User: The target is a SixA phosphatase family protein from Ilumatobacter.

Target sequence: MGKSAEIYLIRHSKAGERRVWNGQDVDRPLSKTGWKQSQAVARRLSKKNITALYASPYVRCMQTLEPLGQLAGLPVQPEQRLFEDEPFEPVLALINEVEDGSVLCSHGDIIPAVINALVRRGMEVETPPDWGKASVWVLRRKGDRITRGKVWPPPVLSAKSTKK

Starting minibinder: QTIEEYREALEELARQGSPASWRVAWYVMKLAFRELRRMAREGEIDAAEAEREADRLERRYVLVAREFFRQEEERDDQ

The two are predicted to dock like this:
């Protein structure tokens, strides 16, 4: 089962506009487009052996994994090490701790830092990089090392399903 | 020499702040890590110093990424 040794690292899907949001940023939800992105990601990942779902406690990160949680019958577990504006090193530790087939959802500042840190530590990257909202980094873990990574670009949504 | 050139390139790409420059910054980091490993292997720099230099570059990259994606959010709000 070497292929089930994959870890998935996701930047949350598109959120509602910050400048018009009156609440706390931690509570800012996904936009309509973000929900469609999350549903598309869930359908693609549901074909994989998914075992656990962890998200930054920010509403938009939790919501990004909600469709997958429903399809896979798994709870979305809040994980504070995935917070925005925090050090990336705890995320490296988390990646080593989680079981094979885990999905981790975090933020735009964290994802590039973690991927860069994995490259420094020997991960070979098989695709051009992509840091877009709803992109999925597929990480191959062998033992206690992440050896390979590739990115699925953000899902392409049809024009009929991406109305504002 | 070469490490300073990579550091200078990262700083210039950070000043540009575009999606294209951000993609190039990622490749600059890969090349810098490769060069540090080569220098340590060939004895041009000891392993501890190579790790300190890699750590400094890595931490700078974190700050550059944070600023780039903050600016991205501002653009998306317009």
């Amino acid at each position: 089962m070497g292929k089930s040794a994959e870890i998935y690292l996701i930047r949350h899907s598109k959120a509602g506009e910050r400048r018009v949001w009156n609440g706390q940023d931690v509570d800012r939800p996904l936009s309509k487009t973000g929900w469609k992105q999350s549903q598309a990601v869930a359908r693609r990942l549901s074909k994989k052996n998914i075992t656990a779902l962890y998200a930054s406690p920010y509403v938009r990160c939790m919501q990004t994994l909600e469709p997958l949680g429903q399809l896979a019958g798994l709870p979305v577990q809040p994980e504070q090490r995935l917070f925005e504006d925090e050090p990336f090193e705890p995320v490296l530790a988390l990646i080593n701790e989680v079981e094979d087939g885990s999905v981790l959802c975090s933020h735009g500042d964290i994802i590039p830092a973690v991927i860069n840190a994995l490259v420094r530590r020997g991960m070979e990257v098989e695709t051009p990089p992509d840091w877009g909202k709803a992109s999925v980094w597929v990480l191959r873990r062998k033992g206690d090392r992440i050896t390979r990574g590739k990115v699925w670009p953000p899902p392409v949504l049809s024009a009929k399903s991406t109305k504002k | 020499q070469t490490i300073e050139e990579y550091r200078e390139a990262l700083e210039e790409l950070a000043r540009q702040g575009s999606p294209a420059s951000w993609r190039v910054a990622w490749y600059v980091m890969k090349l810098a890590f490769r060069e540090l490993r080569r220098m340590a292997r060939e004895g041009e720099i000891d392993a501890a110093e190579a790790e300190r230099e890699a750590d400094r570059l890595e931490r700078r990259y974190v700050l550059v990424a944070r600023e780039f994606f903050r600016q991205e959010e501002e653009r998306d709000d317009q």

Reply: Every structure and outcome here is a computed prediction, and none is a measurement.

User: Is p.Trp26Phe + p.Phe33Tyr in the binder predicted to raise binding?

Reply: It is, and this design becomes the template. Both positions lie in the binder's second helix. Phe26 keeps tryptophan's contacts with the target's Val125, Pro129 and Trp131 and adds Val119. Tyr33 still lies against the target's Asn116 and Arg120, but also reaches Val119 and hydrogen-bonds to Asn116. A better hydrophobic fit or the new hydroxyl could explain the gain.

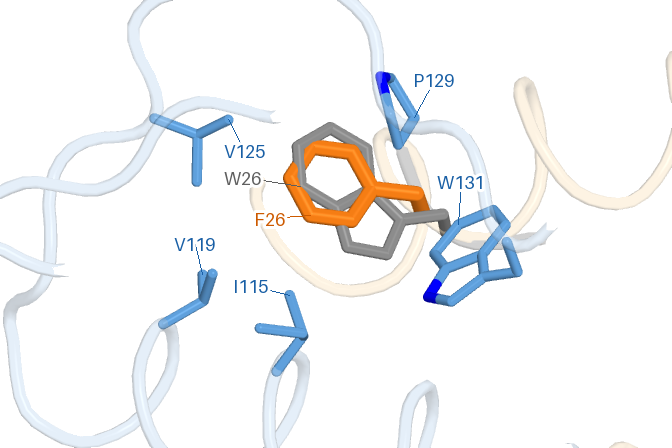
Close-up of p.Trp26Phe, with the old side chain gray, the new one orange, and target residues, including Val119, Val125, Pro129 and Trp131, blue. In every panel, a dashed line is a polar contact in that particular model; the discussion ignores those that don't recur across predictions.

User: How does predicted affinity change with p.Arg66Lys + p.Asp77Glu?

Reply: It holds steady, so the template stays. In the binder's third helix, Lys66 trades arginine's salt bridge to the target's Asp109 for one to Asp85 and loses a hydrogen bond to the backbone of Glu86. Where Asp77 only grazed the target, the longer Glu77 pairs with its Arg18 and hydrogen-bonds to Arg19. Gains and losses may cancel.

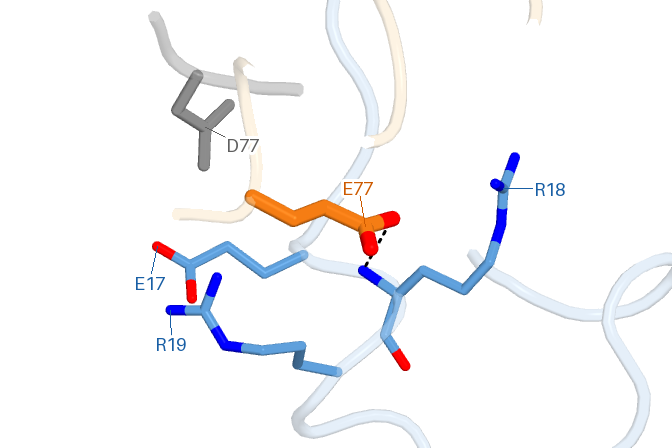
Close-up of p.Asp77Glu near the target's Glu17, Arg18 and Arg19, with the old binder overlaid on the new pose.

User: Would the binder be expected to bind better or worse after p.Ala65Val + p.Asp76Glu?

Reply: Better, and this design is the new template. In the third helix, Ala65 had no steady contact, whereas the bulkier valine rests against the target's Asp109 and Pro112. Glu76 keeps aspartate's salt bridge to the target's Lys133 and extends to Arg18 as well. Filling a gap and reaching another positive charge could both help.

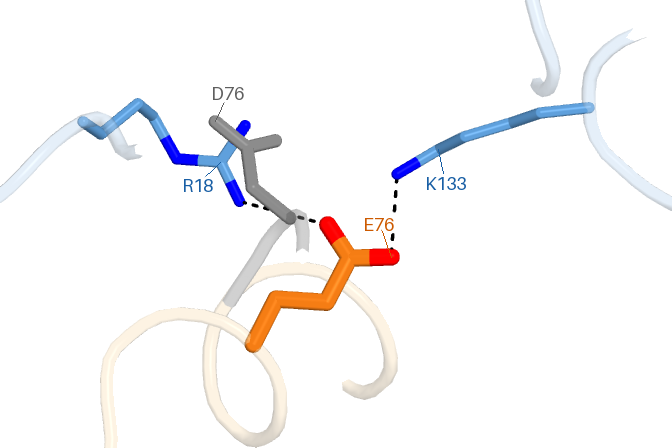
Close-up of p.Asp76Glu with the target's Arg18 and Lys133, the old binder overlaid on the new pose.

User: With p.Gly17Ser + p.Asp77Glu, would the modelled complex be more or less stable?

Reply: About equally stable, so neither is kept. Binder position 17 sits in a loop and makes no lasting target contact either way. In this template, Asp77 already forms a salt bridge with the target's Arg18. Glu77 exchanges it for packing against Arg18 and Arg19 and a backbone hydrogen bond to Arg19, apparently an even trade.

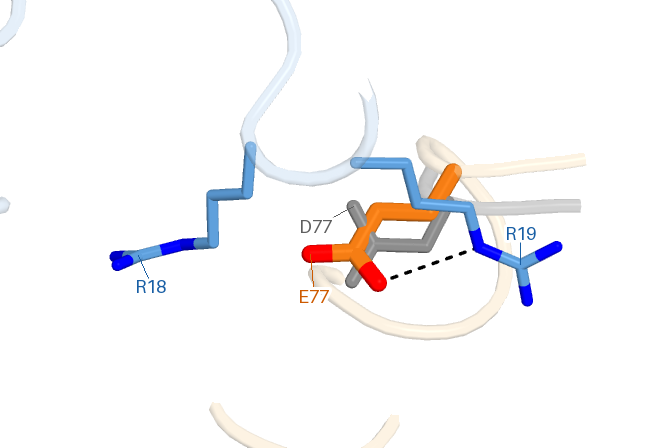
Close-up of p.Asp77Glu with the target's Arg18 and Arg19.

User: Does p.Ala54Gly + p.Arg60Lys raise predicted binding?

Reply: It doesn't; binding is flat and the template stands. Both sit in the third helix. Glycine removes the methyl group that touched the target's Arg120, a contact that seems to count for little. Neither arginine nor lysine at binder position 60 steadily engages the target.

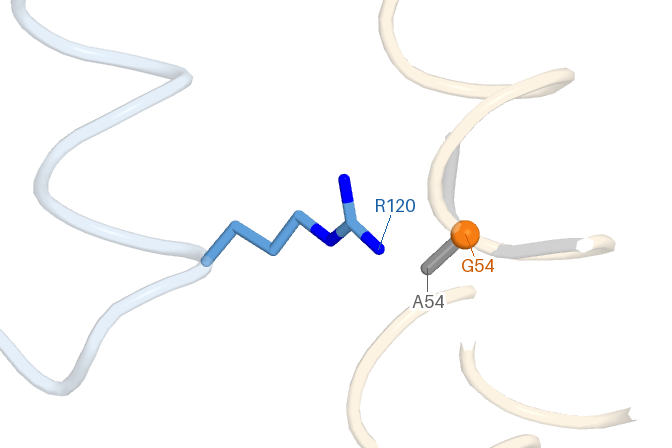
Close-up of p.Ala54Gly beside the target's Arg120.

User: Describe the change in predicted affinity from p.Phe26Met + p.Tyr33Asn.

Reply: It falls sharply, and the design is dropped. Flexible Met26 holds none of the ring's contacts with the target's Val119, Val125, Pro129 and Trp131. The short Asn33 loses the hydrogen bond to the target's Asn116 and only brushes Arg120. The binder's Arg23, Tyr27 and Met29 lose contacts too. The two rings probably anchor the second helix, though their shares can't be separated.

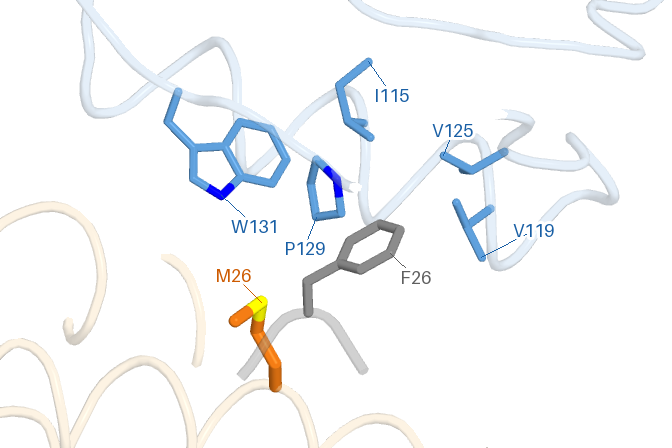
Close-up of p.Phe26Met with the target's Val119, Val125, Pro129 and Trp131.

User: Is binding predicted to be better or worse after p.Glu58Tyr + p.Phe69Ser?

Reply: Worse, so the template stays. In the third helix, Glu58 lay against the target's Phe88 and Ala117 and formed salt bridges with Arg120 and Arg121. Tyrosine touches Phe88 and Asn116 but gives up those bridges, and the binder's Val62 loses Phe88. Ser69 sheds most of phenylalanine's contact with the target's Glu84, Gly108 and Asp109. Either substitution could be responsible.

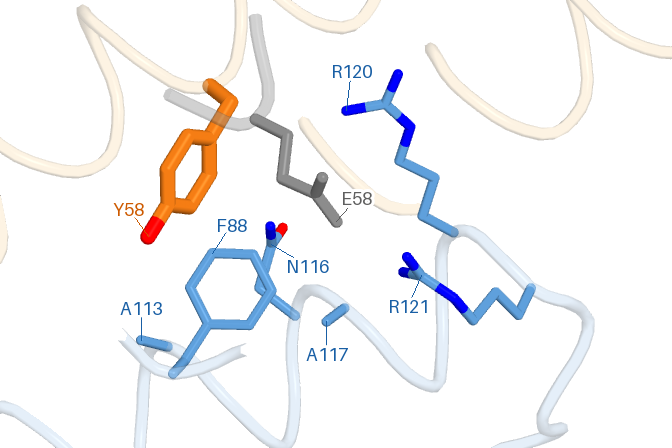
Close-up of p.Glu58Tyr with the target's Phe88, Asn116, Arg120 and Arg121.

User: If p.Glu58Ser + p.Glu73Gln went in, would the predicted complex be more or less stable?

Reply: About equally stable, and the template is unchanged. Ser58 replaces the salt bridges to the target's Arg120 and Arg121 with a hydrogen bond to Asn116, which suggests that the charge is dispensable. Further along the helix, Gln73 still touches the target's Arg18. It loses the salt bridge there, but perhaps compensates by no longer placing a negative charge near the target's Glu84.

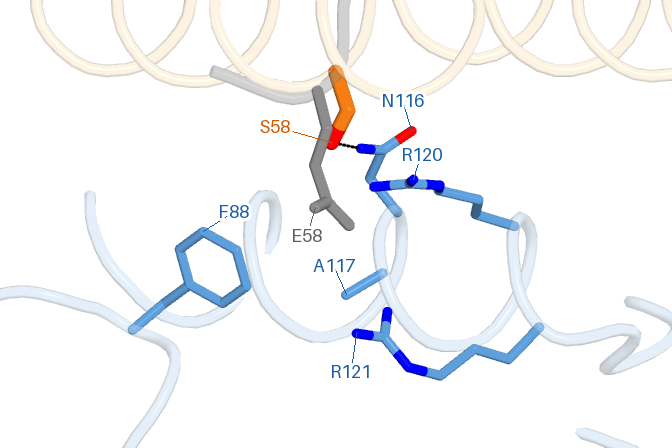
Close-up of p.Glu58Ser with the target's Asn116, Arg120 and Arg121.

User: Say whether p.Trp22Ala + p.Phe69Leu is expected to raise binding.

Reply: It isn't; predicted binding is level, and neither is adopted. In the second helix, Trp22 covered the target's Pro112 and Trp131, while alanine only skims Trp131. Leu69 keeps the target's Gly108 and Asp109 but loses Glu84. The contacts don't explain why removing so much bulk costs so little.

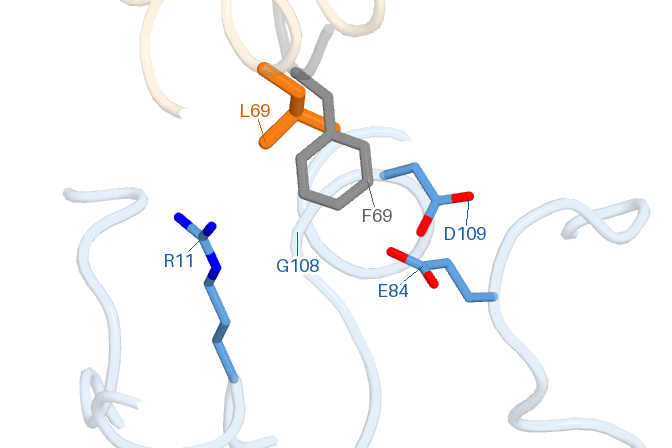
Close-up of p.Phe69Leu with the target's Glu84, Gly108 and Asp109.

User: What happens to predicted affinity with p.Arg23Ser + p.Glu58Ser?

Reply: It holds steady, leaving the template in place. In the second helix, Ser23 keeps only a trace of arginine's contact with the target's Pro129. Ser58 again swaps its salt bridges for a hydrogen bond to the target's Asn116, further evidence that a small polar residue is acceptable here.

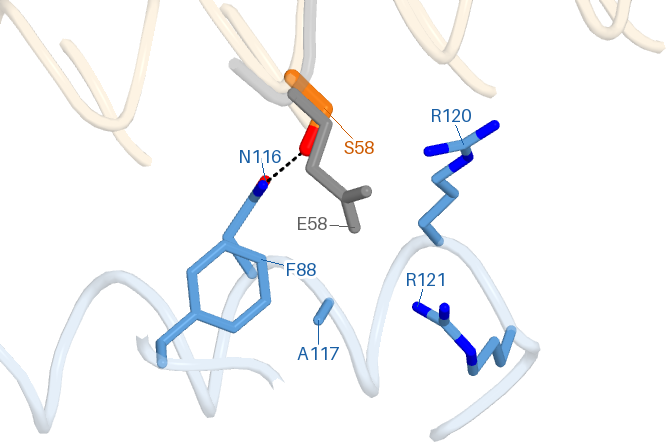
Close-up of p.Glu58Ser among the target's Phe88, Asn116, Arg120 and Arg121.

User: Would the binder bind better or worse after p.Trp22Leu + p.Ala54Asp?

Reply: Neither; it is predicted to be similar, so the template stays. Leu22 preserves tryptophan's hydrophobic contacts with the target's Pro112 and Trp131. Asp54 touches the target's Arg120 as alanine did, but forms no salt bridge. Both positions appear forgiving.

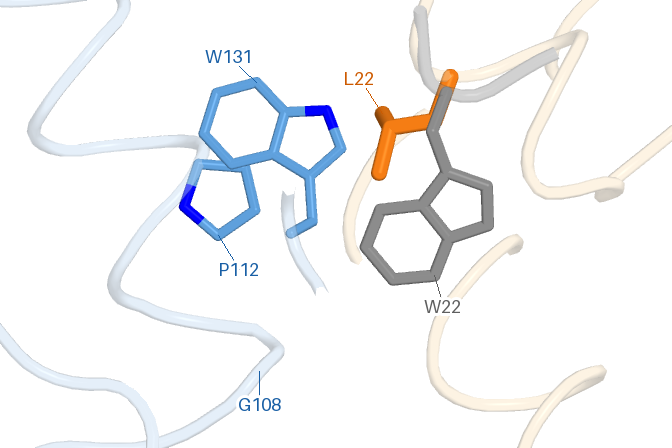
Close-up of p.Trp22Leu with the target's Gly108, Pro112 and Trp131.

User: Would p.Glu58Trp + p.Arg59Asp make the modelled complex more or less stable?

Reply: Much less stable, and the design is discarded. Trp58 meets the target's Phe88, Ala113 and Asn116 but loses the arginine salt bridges, and the binder's Val62 again loses Phe88. Next door, Asp59 reverses the charge that paired with the target's Glu89 and makes no steady contact. Since serine at 58 is tolerated, the bulky ring or the charge reversal seems likelier to blame than the missing glutamate.

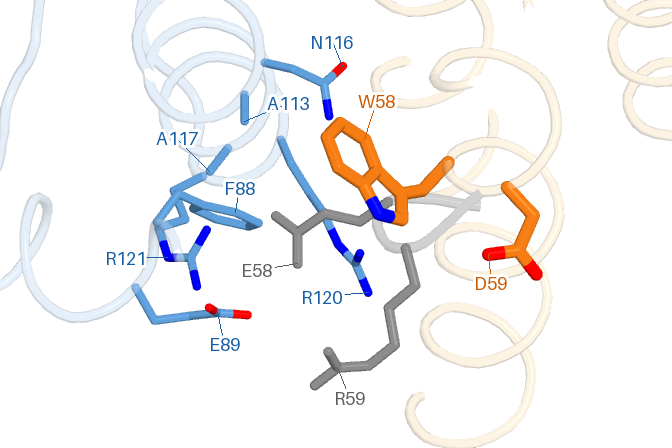
Close-up of p.Glu58Trp + p.Arg59Asp with the target's Phe88, Glu89, Asn116, Arg120 and Arg121.

User: Is p.Phe26Tyr + p.Asp55His predicted to raise binding?

Reply: No; binding is flat, and neither is carried forward. Tyr26 retains the target's Val125, Pro129 and Trp131, losing Val119. In the third helix, His55 gives up aspartate's salt bridge to the target's Arg120. The binder's Glu51 and Glu58 still pair with that arginine, which may cushion the loss.

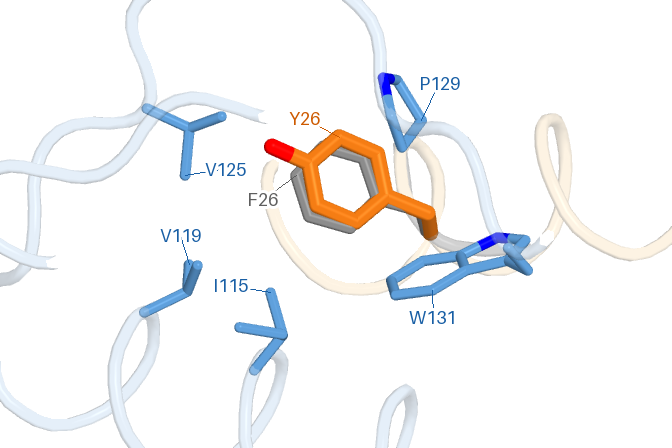
Close-up of p.Phe26Tyr with the target's Val119, Val125, Pro129 and Trp131.

User: How does predicted affinity respond to p.Glu51Leu + p.Glu58Phe?

Reply: It drops steeply, so the template stands. In the third helix, Leu51 loses glutamate's salt bridge and backbone hydrogen bond to the target's Arg120. Phe58 also abandons Arg120, settling against the target's Phe88, Ala113 and Asn116. As with tyrosine and tryptophan there, the binder's Val62 parts from Phe88. A ring at 58 may crowd this spot, though stripping acids from around Arg120 could also contribute.

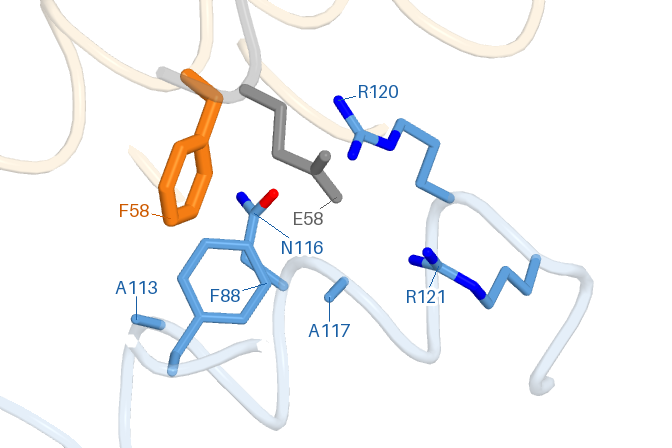
Close-up of p.Glu58Phe with the target's Phe88, Ala113, Asn116 and Arg120.

User: Should binding be better or worse after p.Phe26Tyr + p.Tyr61Ile?

Reply: Far worse, by prediction, and the design is set aside. Tyr26 makes the same contacts as in the design with His55, where it was tolerated, so suspicion falls on position 61 in the third helix. The binder's Tyr61 spanned the target's Pro112 and Asn116, while isoleucine reaches only Asn116. A shorter, branched side chain probably cannot replace that flat ring.

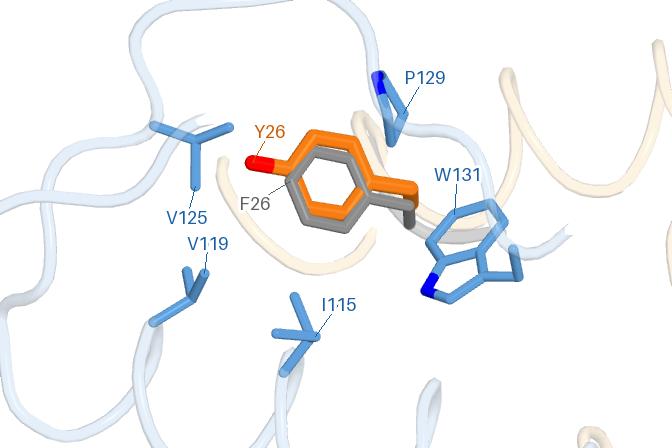
Close-up of p.Phe26Tyr beside the target's Ile115, Val119, Val125, Pro129 and Trp131.

User: With p.Glu58Gln + p.Phe69Gly, is the predicted complex more or less stable?

Reply: About equally stable, so the template stays. Gln58 keeps the target's Phe88 and Ala117 and hydrogen-bonds to Arg120 in place of the salt bridges. Gly69 loses all steady contact, while the binder's Arg66 gains a salt bridge to the target's Asp109. With both leucine and glycine tolerated at 69, the earlier decline with p.Glu58Tyr + p.Phe69Ser more likely stems from the tyrosine.

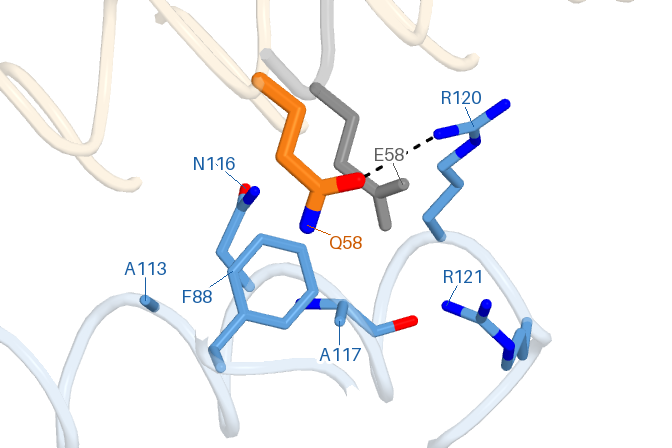
Close-up of p.Glu58Gln with the target's Phe88, Ala117, Arg120 and Arg121.

User: Which design is best overall, and what does this target want?

Reply: The best carries p.Trp26Phe + p.Phe33Tyr + p.Ala65Val + p.Asp76Glu. It is predicted to bind far better than the starting design, with a confidently modelled interface.

Final sequence: QTIEEYREALEELARQGSPASWRVAFYVMKLAYRELRRMAREGEIDAAEAEREADRLERRYVLVVREFFRQEEEREDQ

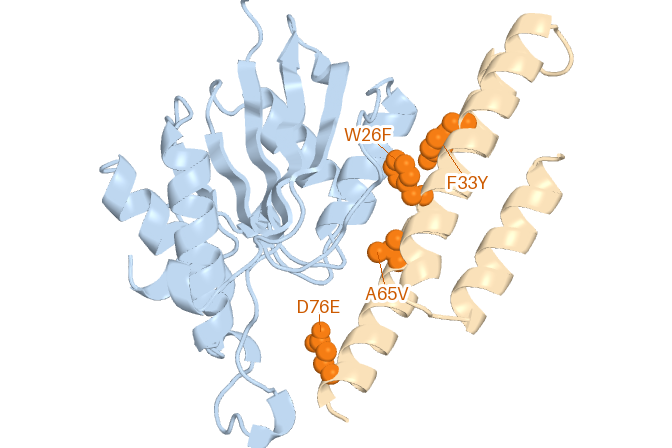
The whole final complex, with the target pale blue, the binder pale orange and side chains that differ from the start as orange spheres.

The predictions favor aromatic side chains at three binder positions: phenylalanine, or tyrosine, at 26 against the target's Val125, Pro129 and Trp131; tyrosine at 33, hydrogen-bonded to the target's Asn116; and tyrosine at 61 across the target's Pro112 and Asn116. They also favor valine at 65 near the target's Pro112, together with glutamate at 76 reaching its Arg18 and Lys133. All substitutions came in pairs, so these individual roles are inferred.

Binder position 58 is best kept polar and non-aromatic, as glutamate, glutamine or serine, while 22, 54 and 69 accept considerable change. The predictions argue against a ring at 58 and against losing the rings at 26, 33 or 61. They also make it prudent to keep the binder's Glu51 paired with the target's Arg120, and its Arg59 with the target's Glu89.